The target is a DUF2642 domain-containing protein from Paenibacillus, and the sequence used here may be just one domain of it. Its binding site spans an exposed strand edge near the C-terminus and a neighboring patch around the N-terminal helix.

Target sequence: MNFRQLLRGYLGTVVEIITAHGVTAGTLQSVGSSTLTLKVPPILNGPSGQTAAIPLQSIEFVRIPADG

The starting design is a 94-residue minibinder: MVEIDRELARRMSKVLMKAFSEEVEEFGMRPAIVWDKKKKAYLIILFDANDDESEDGIFPFKDLRHLLEFMAEAAKELGEFKEYETFKNLLEEL

This is the structural model for those sequences.
């Protein structure tokens, strides 16, 4: 098993990704060989559904929050 | 209740980078932590960012206490005594 296969088990769930640049939270949309994508909801008056691409090598911490 | 915020996560990552420095520098591997609060899964992952077909190191921990105990021991062995004290203090708060 590898990290990509583990992450694919979280497809469609809300995750938080921590890198040196900060925290990105969203619904895990895809996991590729070198990047993953999140569907990030708008916080303010932005358009719905931006996609954030995060290089796997930049990932330091993946958090799946408890059910609320 | 102990929380791991961005700053603490970064400090944990730095300790892991040093603990696995040989794998990082010679084999291009990266450490990451997975904290799944829903499933209570706490993992340290040592993965190859350049080979999506290789098997990775996956190191499960029973709970946050066991993860922090590992982090404290790693910091102690590395001589990172500031980080060691930080992790020991968090363990006392559990």
């Amino acid at each position: 098993m590898n990290f990509r296969q583990l992450l694919r088990g979280y497809l469609g769930t809300v995750v938080e990704i921590i890198t040196a640049h900060g925290v990105t939270a969203g619904t895990l949309q895809s996991v590729g060989s070198s990047t993953l994508t999140l569907k990030v909801p708008p916080i303010l008056n932005g358009p719905s559904g931006q996609t954030a691409a995060i290089p796997l090598q930049s990932i330091e911490f993946v958090r799946i929050p408890a059910d609320g | 209740m102990v929380e791991i915020d961005r700053e603490l996560a970064r400090r944990m990552s730095k300790v892991l980078m040093k603990a696995f420095s040989e794998e990082v520098e010679e084999f291009g591997m990266r450490p990451a932590i997975v904290w799944d609060k829903k499933k209570k899964a706490y993992l340290i992952i040592l993965f190859d960012a350049n080979d999506d077909e290789s098997e990775d190191g996956i190191f499960p921990f029973k709970d946050l206490r066991h993860l922090l105990e590992f982090m404290a021991e790693a910091a102690k062995e590395l001589g990172e005594f500031k980080e060691y004290e930080t992790f020991k203090n968090l363990l006392e708060e559990l």

Its first strand pairs with target E60 to I64, its first helix lies over target I18 and F61, and its second strand and the following loop meet target M1 to R4. Nothing here is measured: all structures and effects are predictions. Each round mutates the best binder so far, the parent sequence, and is compared with it.

Round 1 is D56->K. This loop aspartate rests against target N2 and hydrogen bonds with the backbone of target M1 and F3. The mutation probably makes no difference to binding. The lysine has no lasting contact, but small shifts elsewhere, including a hydrogen bond from binder R6 to the target A20 backbone, may compensate. The parent stays.

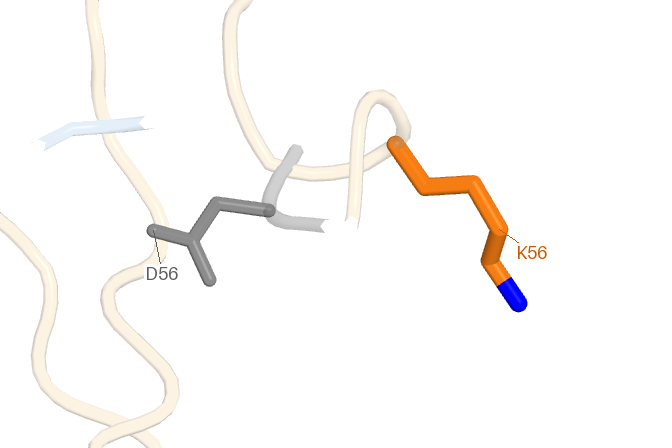
D56->K, with the old side chain in gray (overlaid on the new pose) and the new one in orange; target residues, blue in these close-ups, are too distant to appear. Only one of the repeated predictions is pictured each time, with dashes for its possible hydrogen bonds; only those that persist from model to model count as bonds in the text.

Round 2 is A9->T + D56->N. The helix alanine sits against target I18 and F61, and D56 holds the target's N-terminus. This mutant is classed as affinity-reducing in the prediction, and is dropped. Both new residues keep the old contacts, so these do not explain the loss. A branched, polar threonine may fit poorly against a hydrophobic patch, but neither mutation is tested alone.

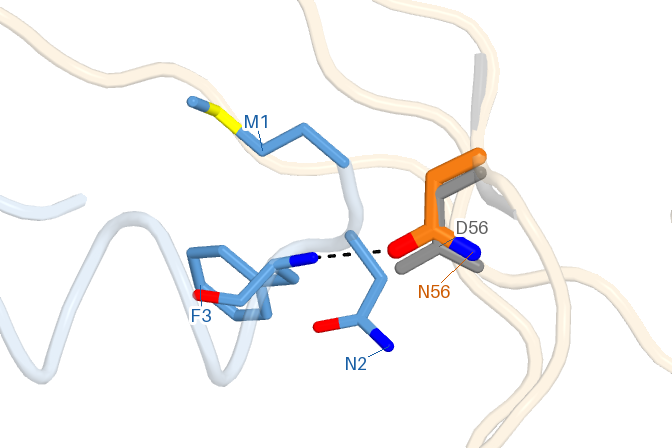
D56->N with target M1, N2 and F3.

Round 3 is I33->V + L43->A. Binder I33 pairs through its backbone with target E60 and V62 and leans on target F61, while binder L43 only grazes target L6. The predicted binding call is no change, so the parent stays. Valine keeps the pairing and the packing, as one might expect of another strand-friendly residue. The alanine lets go of a contact that was probably worth little.

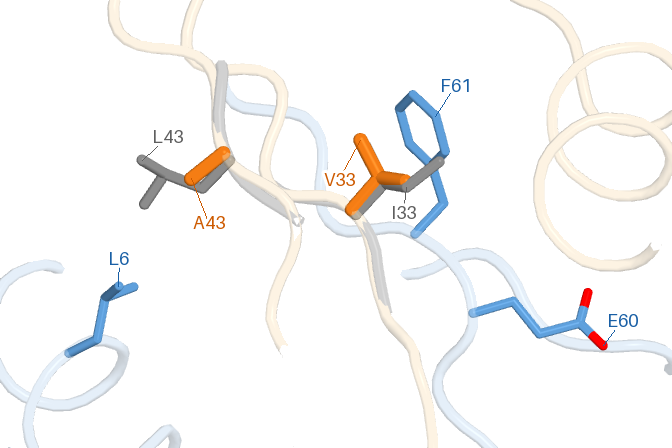
I33->V + L43->A with target L6, E60 and F61.

Round 4 is A32->V, at a first-strand position touching target F3. The variant's predicted affinity comes out ahead of the parent's. Valine reaches target I59 as well as F3, and binder F47 picks up target R4. A modestly larger hydrophobic side chain likely fills spare room beside the paired strands. A32->V joins the parent sequence.

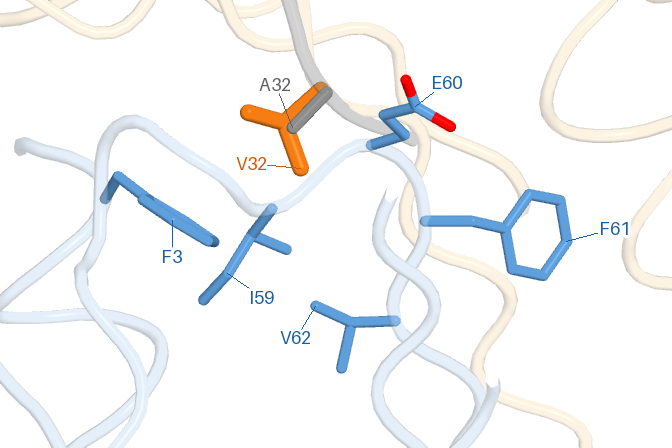
A32->V with target F3, I59, E60, F61 and V62.

Round 5 is K37->E. This loop lysine lies along target R63, P65 and A66, and shares backbone hydrogen bonding with target I64. The change is not expected to alter affinity, and is set aside. Glutamate keeps those contacts and adds a salt bridge to target R63. Exposed charges are already well served by water, which may be why the pairing earns nothing here.

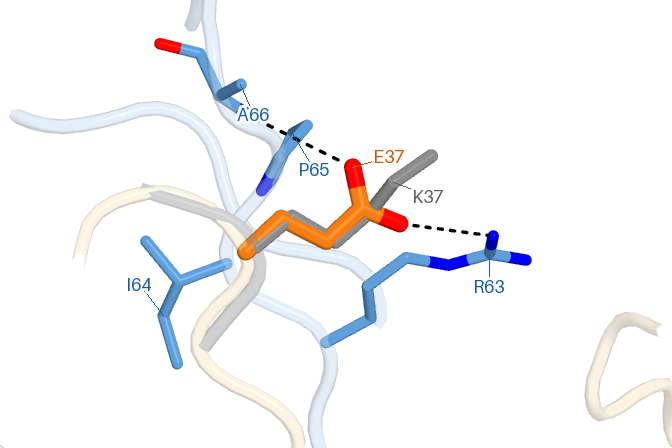
K37->E with target R63, I64, P65 and A66.

Round 6 is E53->W + I58->V. Binder E53 brushes target N2, and binder I58 rests on target M1. The pair probably leaves binding unchanged, and is not kept. Tryptophan is no more engaged than glutamate was, so its bulk seems to go unused. Valine still covers target M1, which binder E55 now touches too.

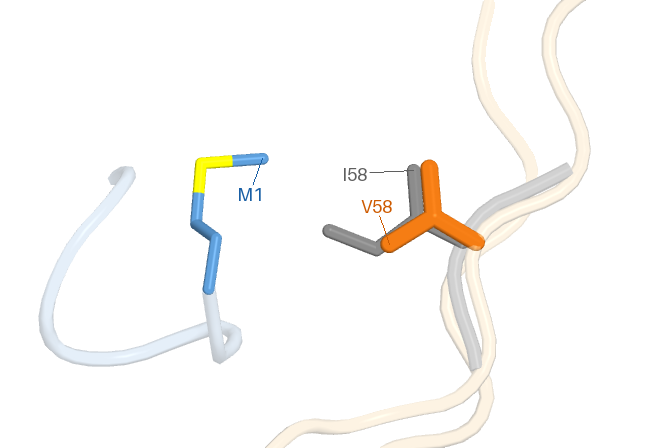
I58->V with target M1.

Round 7 is I45->H + D51->W. Binder I45 presses against target F3 from the second strand, while binder D51 has only a glancing contact with target R4. The computed classification is affinity-reducing, and the parent stays. Histidine meets target N2 and L6 instead of F3, tryptophan's backbone bonds to target R4, and binder F47 loses target Q57. Binder V34 picks up target F3, but putting a polar ring into this hydrophobic cluster is a plausible cost. The tryptophan could also be responsible.

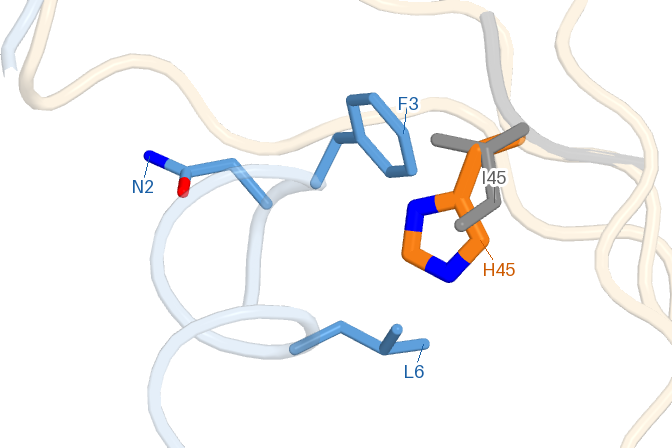
I45->H with target N2, F3 and L6.

Round 8 is E53->D, shortening the residue that brushes target N2. The predicted call against the target is no change, and the mutation is left behind. Aspartate stays just as peripheral. Neighboring binder D52 trades packing against target R4 for a salt bridge with it, to no evident benefit.

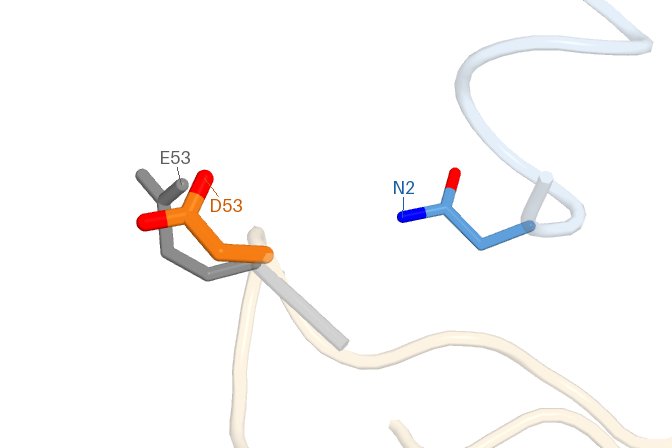
E53->D with target N2.

Round 9 is D52->P + E53->R. Binder D52 lies against target R4 and S33 and bonds to target N2 through its backbone, while E53 skims that same asparagine. In predicted affinity, the variant comes out even with the parent, which stays. Proline preserves the contacts and arginine remains on the fringe, suggesting that neither negative charge is essential.

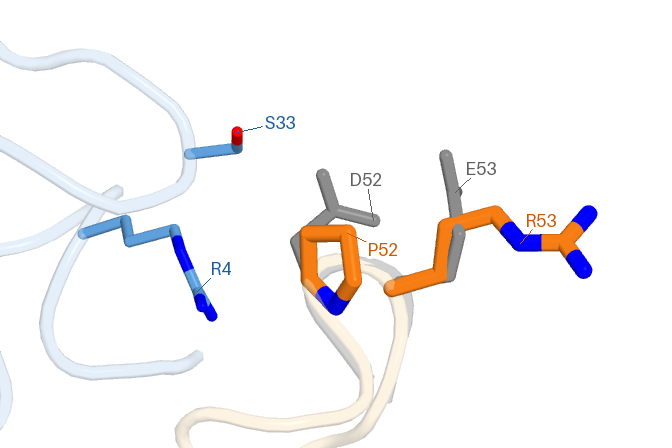
D52->P + E53->R with target R4 and S33.

Round 10 is K37->E + A41->V. Binder K37 runs along target R63 to A66, whereas A41, in the second strand, has no regular contact with the target. Together the changes increase the binder's predicted affinity, and both are carried forward. Glutamate again forms its salt bridge with target R63, binder I4 loses its backbone bond to that arginine, and valine stays off the interface. Since K37->E alone is neutral on this same parent, the gain seems to need V41, by itself or in combination. Contacts do not show why, though valine may steady the binder's sheet.

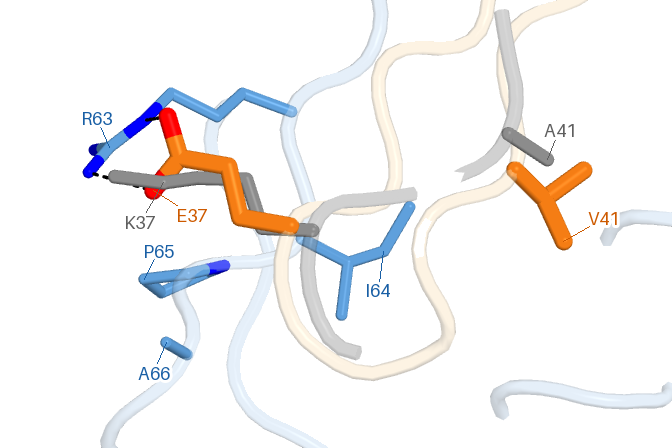
K37->E + A41->V with target R63, I64, P65 and A66.

Round 11 is K38->M + D52->L. Binder K38 lightly touches target I64, P65 and A66, and D52 meets target N2, R4 and S33. These mutations probably have no net effect on binding, and are not adopted. Methionine settles against target Y10 and I64, while leucine keeps target R4 and S33 but loses the bond to N2. The effects may cancel, or both may be minor.

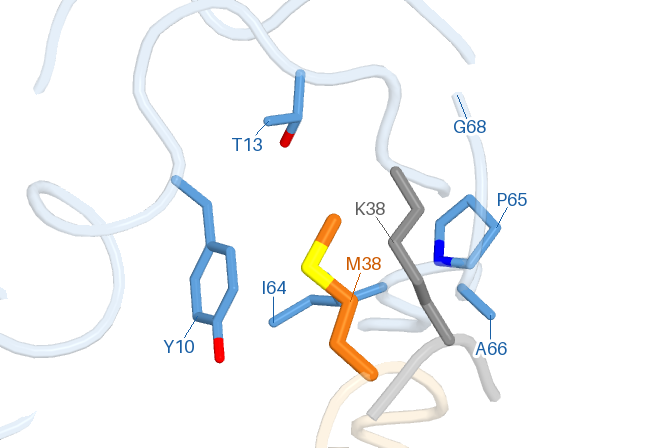
K38->M with target Y10, T13, I64, P65, A66 and G68.

Round 12 is E26->K + S54->A. Binder E26, in the second helix, makes no sustained target contact, and binder S54 bonds to target N2 through its backbone. The mutant is rated affinity-neutral in the model, so the parent stands. Lysine is also out of contact, and alanine keeps the hydrogen bond, which needs no serine hydroxyl.

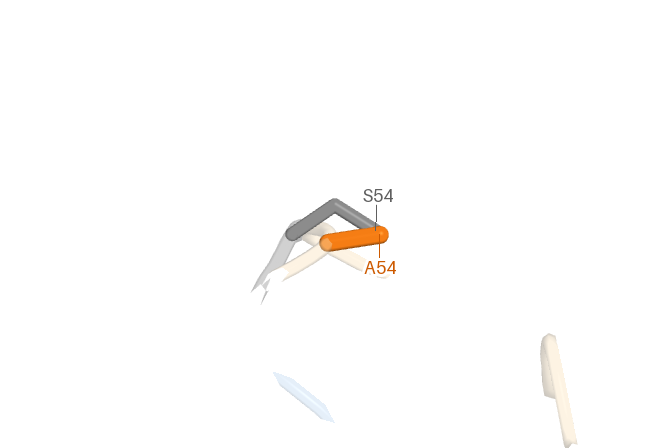
S54->A, with no target residue near enough to draw.

Round 13 is D51->N, at a loop residue just within reach of target R4. The computed binding call is no change, and the parent stays. Asparagine's backbone bonds to target R4, but a hydrogen bond in an exposed loop may simply replace one to water.

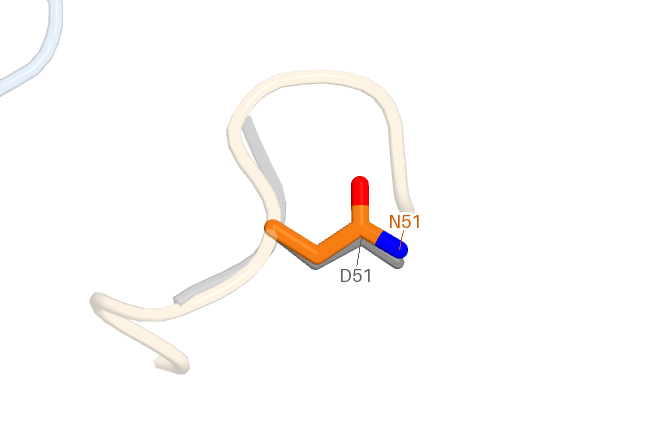
D51->N, shown without target residues because none is close enough.

Round 14 is R30->S + F47->L. In the current parent, binder R30 forms a salt bridge with target E60, and binder F47 touches target F3, R4, L56 and Q57. The variant's expected affinity is level with the parent's, and it is not kept. Serine bonds to the target Q57 backbone instead, and binder D48 gains a backbone bond to target R4. Leucine retains only target F3 and L56, hinting that these hydrophobic contacts are the useful ones.

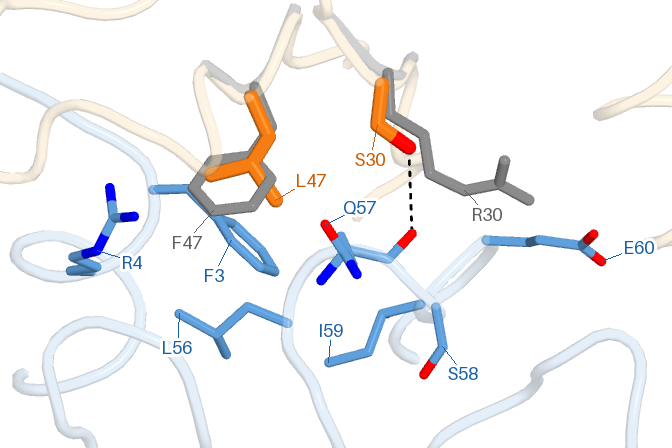
R30->S + F47->L with target F3, R4, L56, Q57, S58, I59 and E60.

Round 15 is W35->Q + D52->E. Binder W35 lies over target F61 and R63, its backbone paired with target V62 and I64, and D52 sits by target N2, R4 and S33. The changes raise predicted affinity, and both enter the parent sequence. Glutamine keeps tryptophan's contacts and adds a hydrogen bond to target R63, while glutamate reproduces aspartate's. Elsewhere, binder I4 regains its bond to target R63 and binder D48 bonds to target R4, though some packing against target L6 and Y10 goes. A slim polar partner may suit the arginine better than a bulky ring, but the credit cannot be split between the mutations.

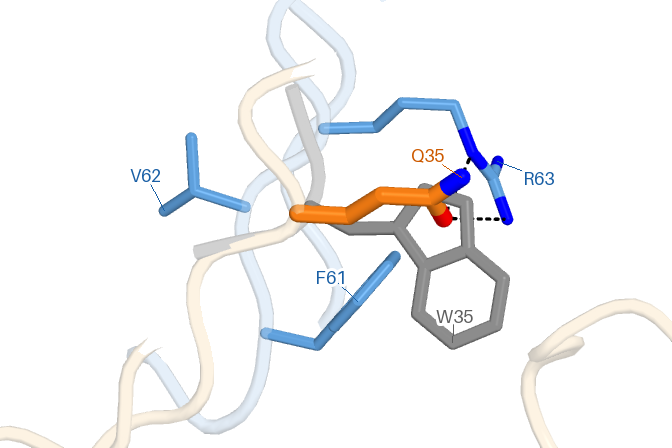
W35->Q with target F61, V62 and R63.

Round 16 is R6->M + Q35->E. Binder R6 covers target I18, G22 and V23 and bonds to the target A20 backbone, while Q35 hydrogen bonds to target R63. The pair probably neither helps nor hurts binding, so the parent stays. Methionine keeps the packing without the hydrogen bond, and glutamate turns the link to target R63 into a salt bridge. Either polar residue seems acceptable at binder position 35.

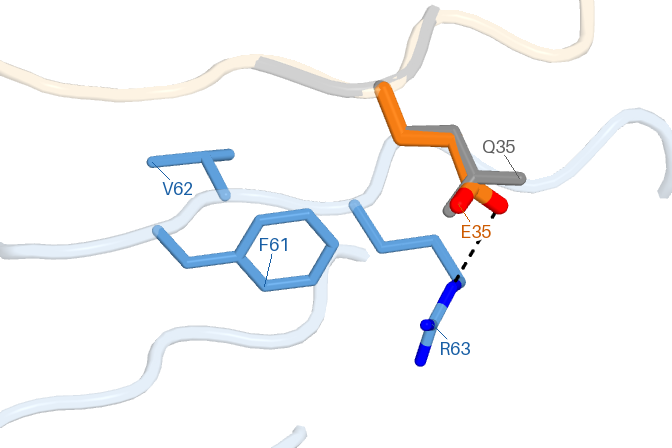
Q35->E with target F61, V62 and R63.

Round 17 is V32->Y + D56->Q. Binder V32 nestles against target F3 and I59, and binder D56 holds target M1, N2 and F3. The prediction classes this mutant as affinity-reducing, and it is discarded. Glutamine still bonds to the target's N-terminal backbone. Tyrosine extends to target L56 and bonds to its backbone, but binder F47 loses target L56 and Q57, and binder D48 loses target R4. The ring may crowd a space that valine fits, although a cost from glutamine cannot be excluded.

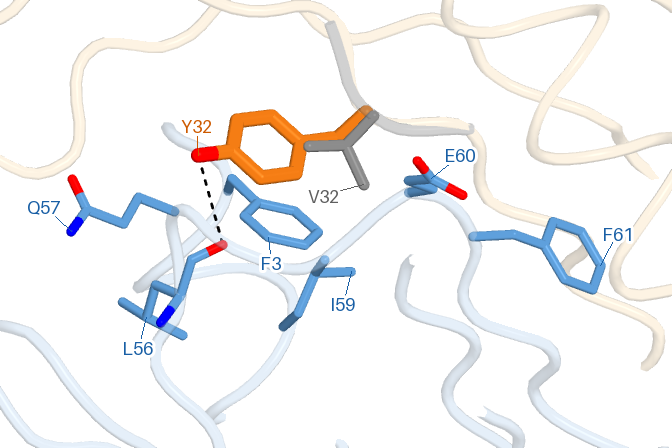
V32->Y with target F3, L56, Q57, I59, E60 and F61.

Round 18 is R10->I + D48->S. Binder R10 touches target A20 and forms a salt bridge with target E60, and binder D48 bonds to target R4 through its backbone. The predicted call is no change, and the parent stays. Isoleucine only skims target T19, A20 and E60, and serine is left loosely touching target R4. The lost bonds may be dispensable, or offset by a new salt bridge from binder E52 to target R8.

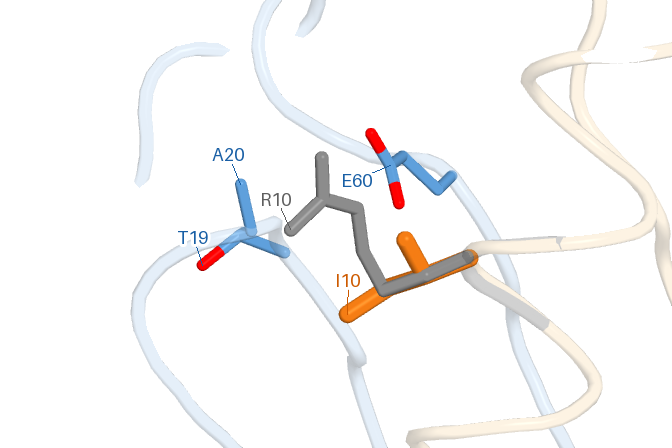
R10->I with target T19, A20 and E60.

The best design overall comes from round 15 and carries A32->V + W35->Q + K37->E + A41->V + D52->E. It is predicted to bind far better than the starting design, with a confidently modeled interface.

Final sequence: MVEIDRELARRMSKVLMKAFSEEVEEFGMRPVIVQDEKKKVYLIILFDANDEESEDGIFPFKDLRHLLEFMAEAAKELGEFKEYETFKNLLEEL

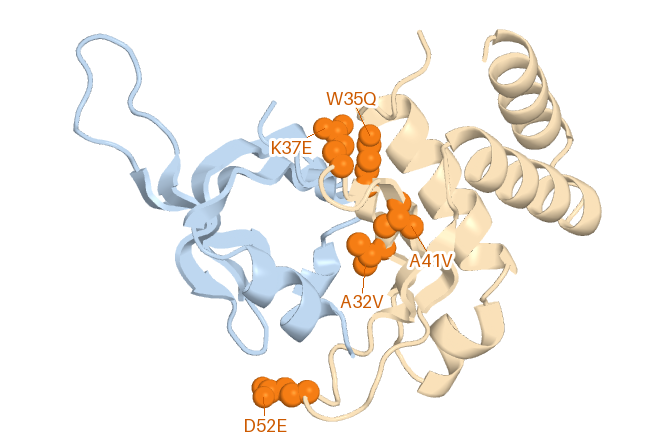
The whole final complex, with the target in pale blue, the binder in pale orange and side chains that differ from the start as orange spheres.

The predictions favor a binder that pairs with the target's exposed strand, through the backbones of binder positions 33, 35 and 37, and covers the hydrophobic patch beside it. The clearest preference is for valine at binder position 32, against target F3 and I59. Supporting it are isoleucine at binder 45 and phenylalanine or leucine at 47, both on target F3. On the strand's other face, the best design keeps alanine at binder 9 and isoleucine at 33 against target F61.

Around target R63, the favored arrangement is glutamine or glutamate at binder 35 and glutamate at 37, backed by valine at 41, although each gain there comes from a pair of mutations. The binder loop from 48 to 54 relies largely on backbone bonds and accepts varied side chains.

The substitutions to be wary of are tyrosine at binder 32, histidine at 45 and threonine at 9, each seen only in a double mutant with weaker predicted binding. Adding a salt bridge or hydrogen bond at the rim does not by itself promise a gain, and the predictions lean toward a snug hydrophobic fit at the center.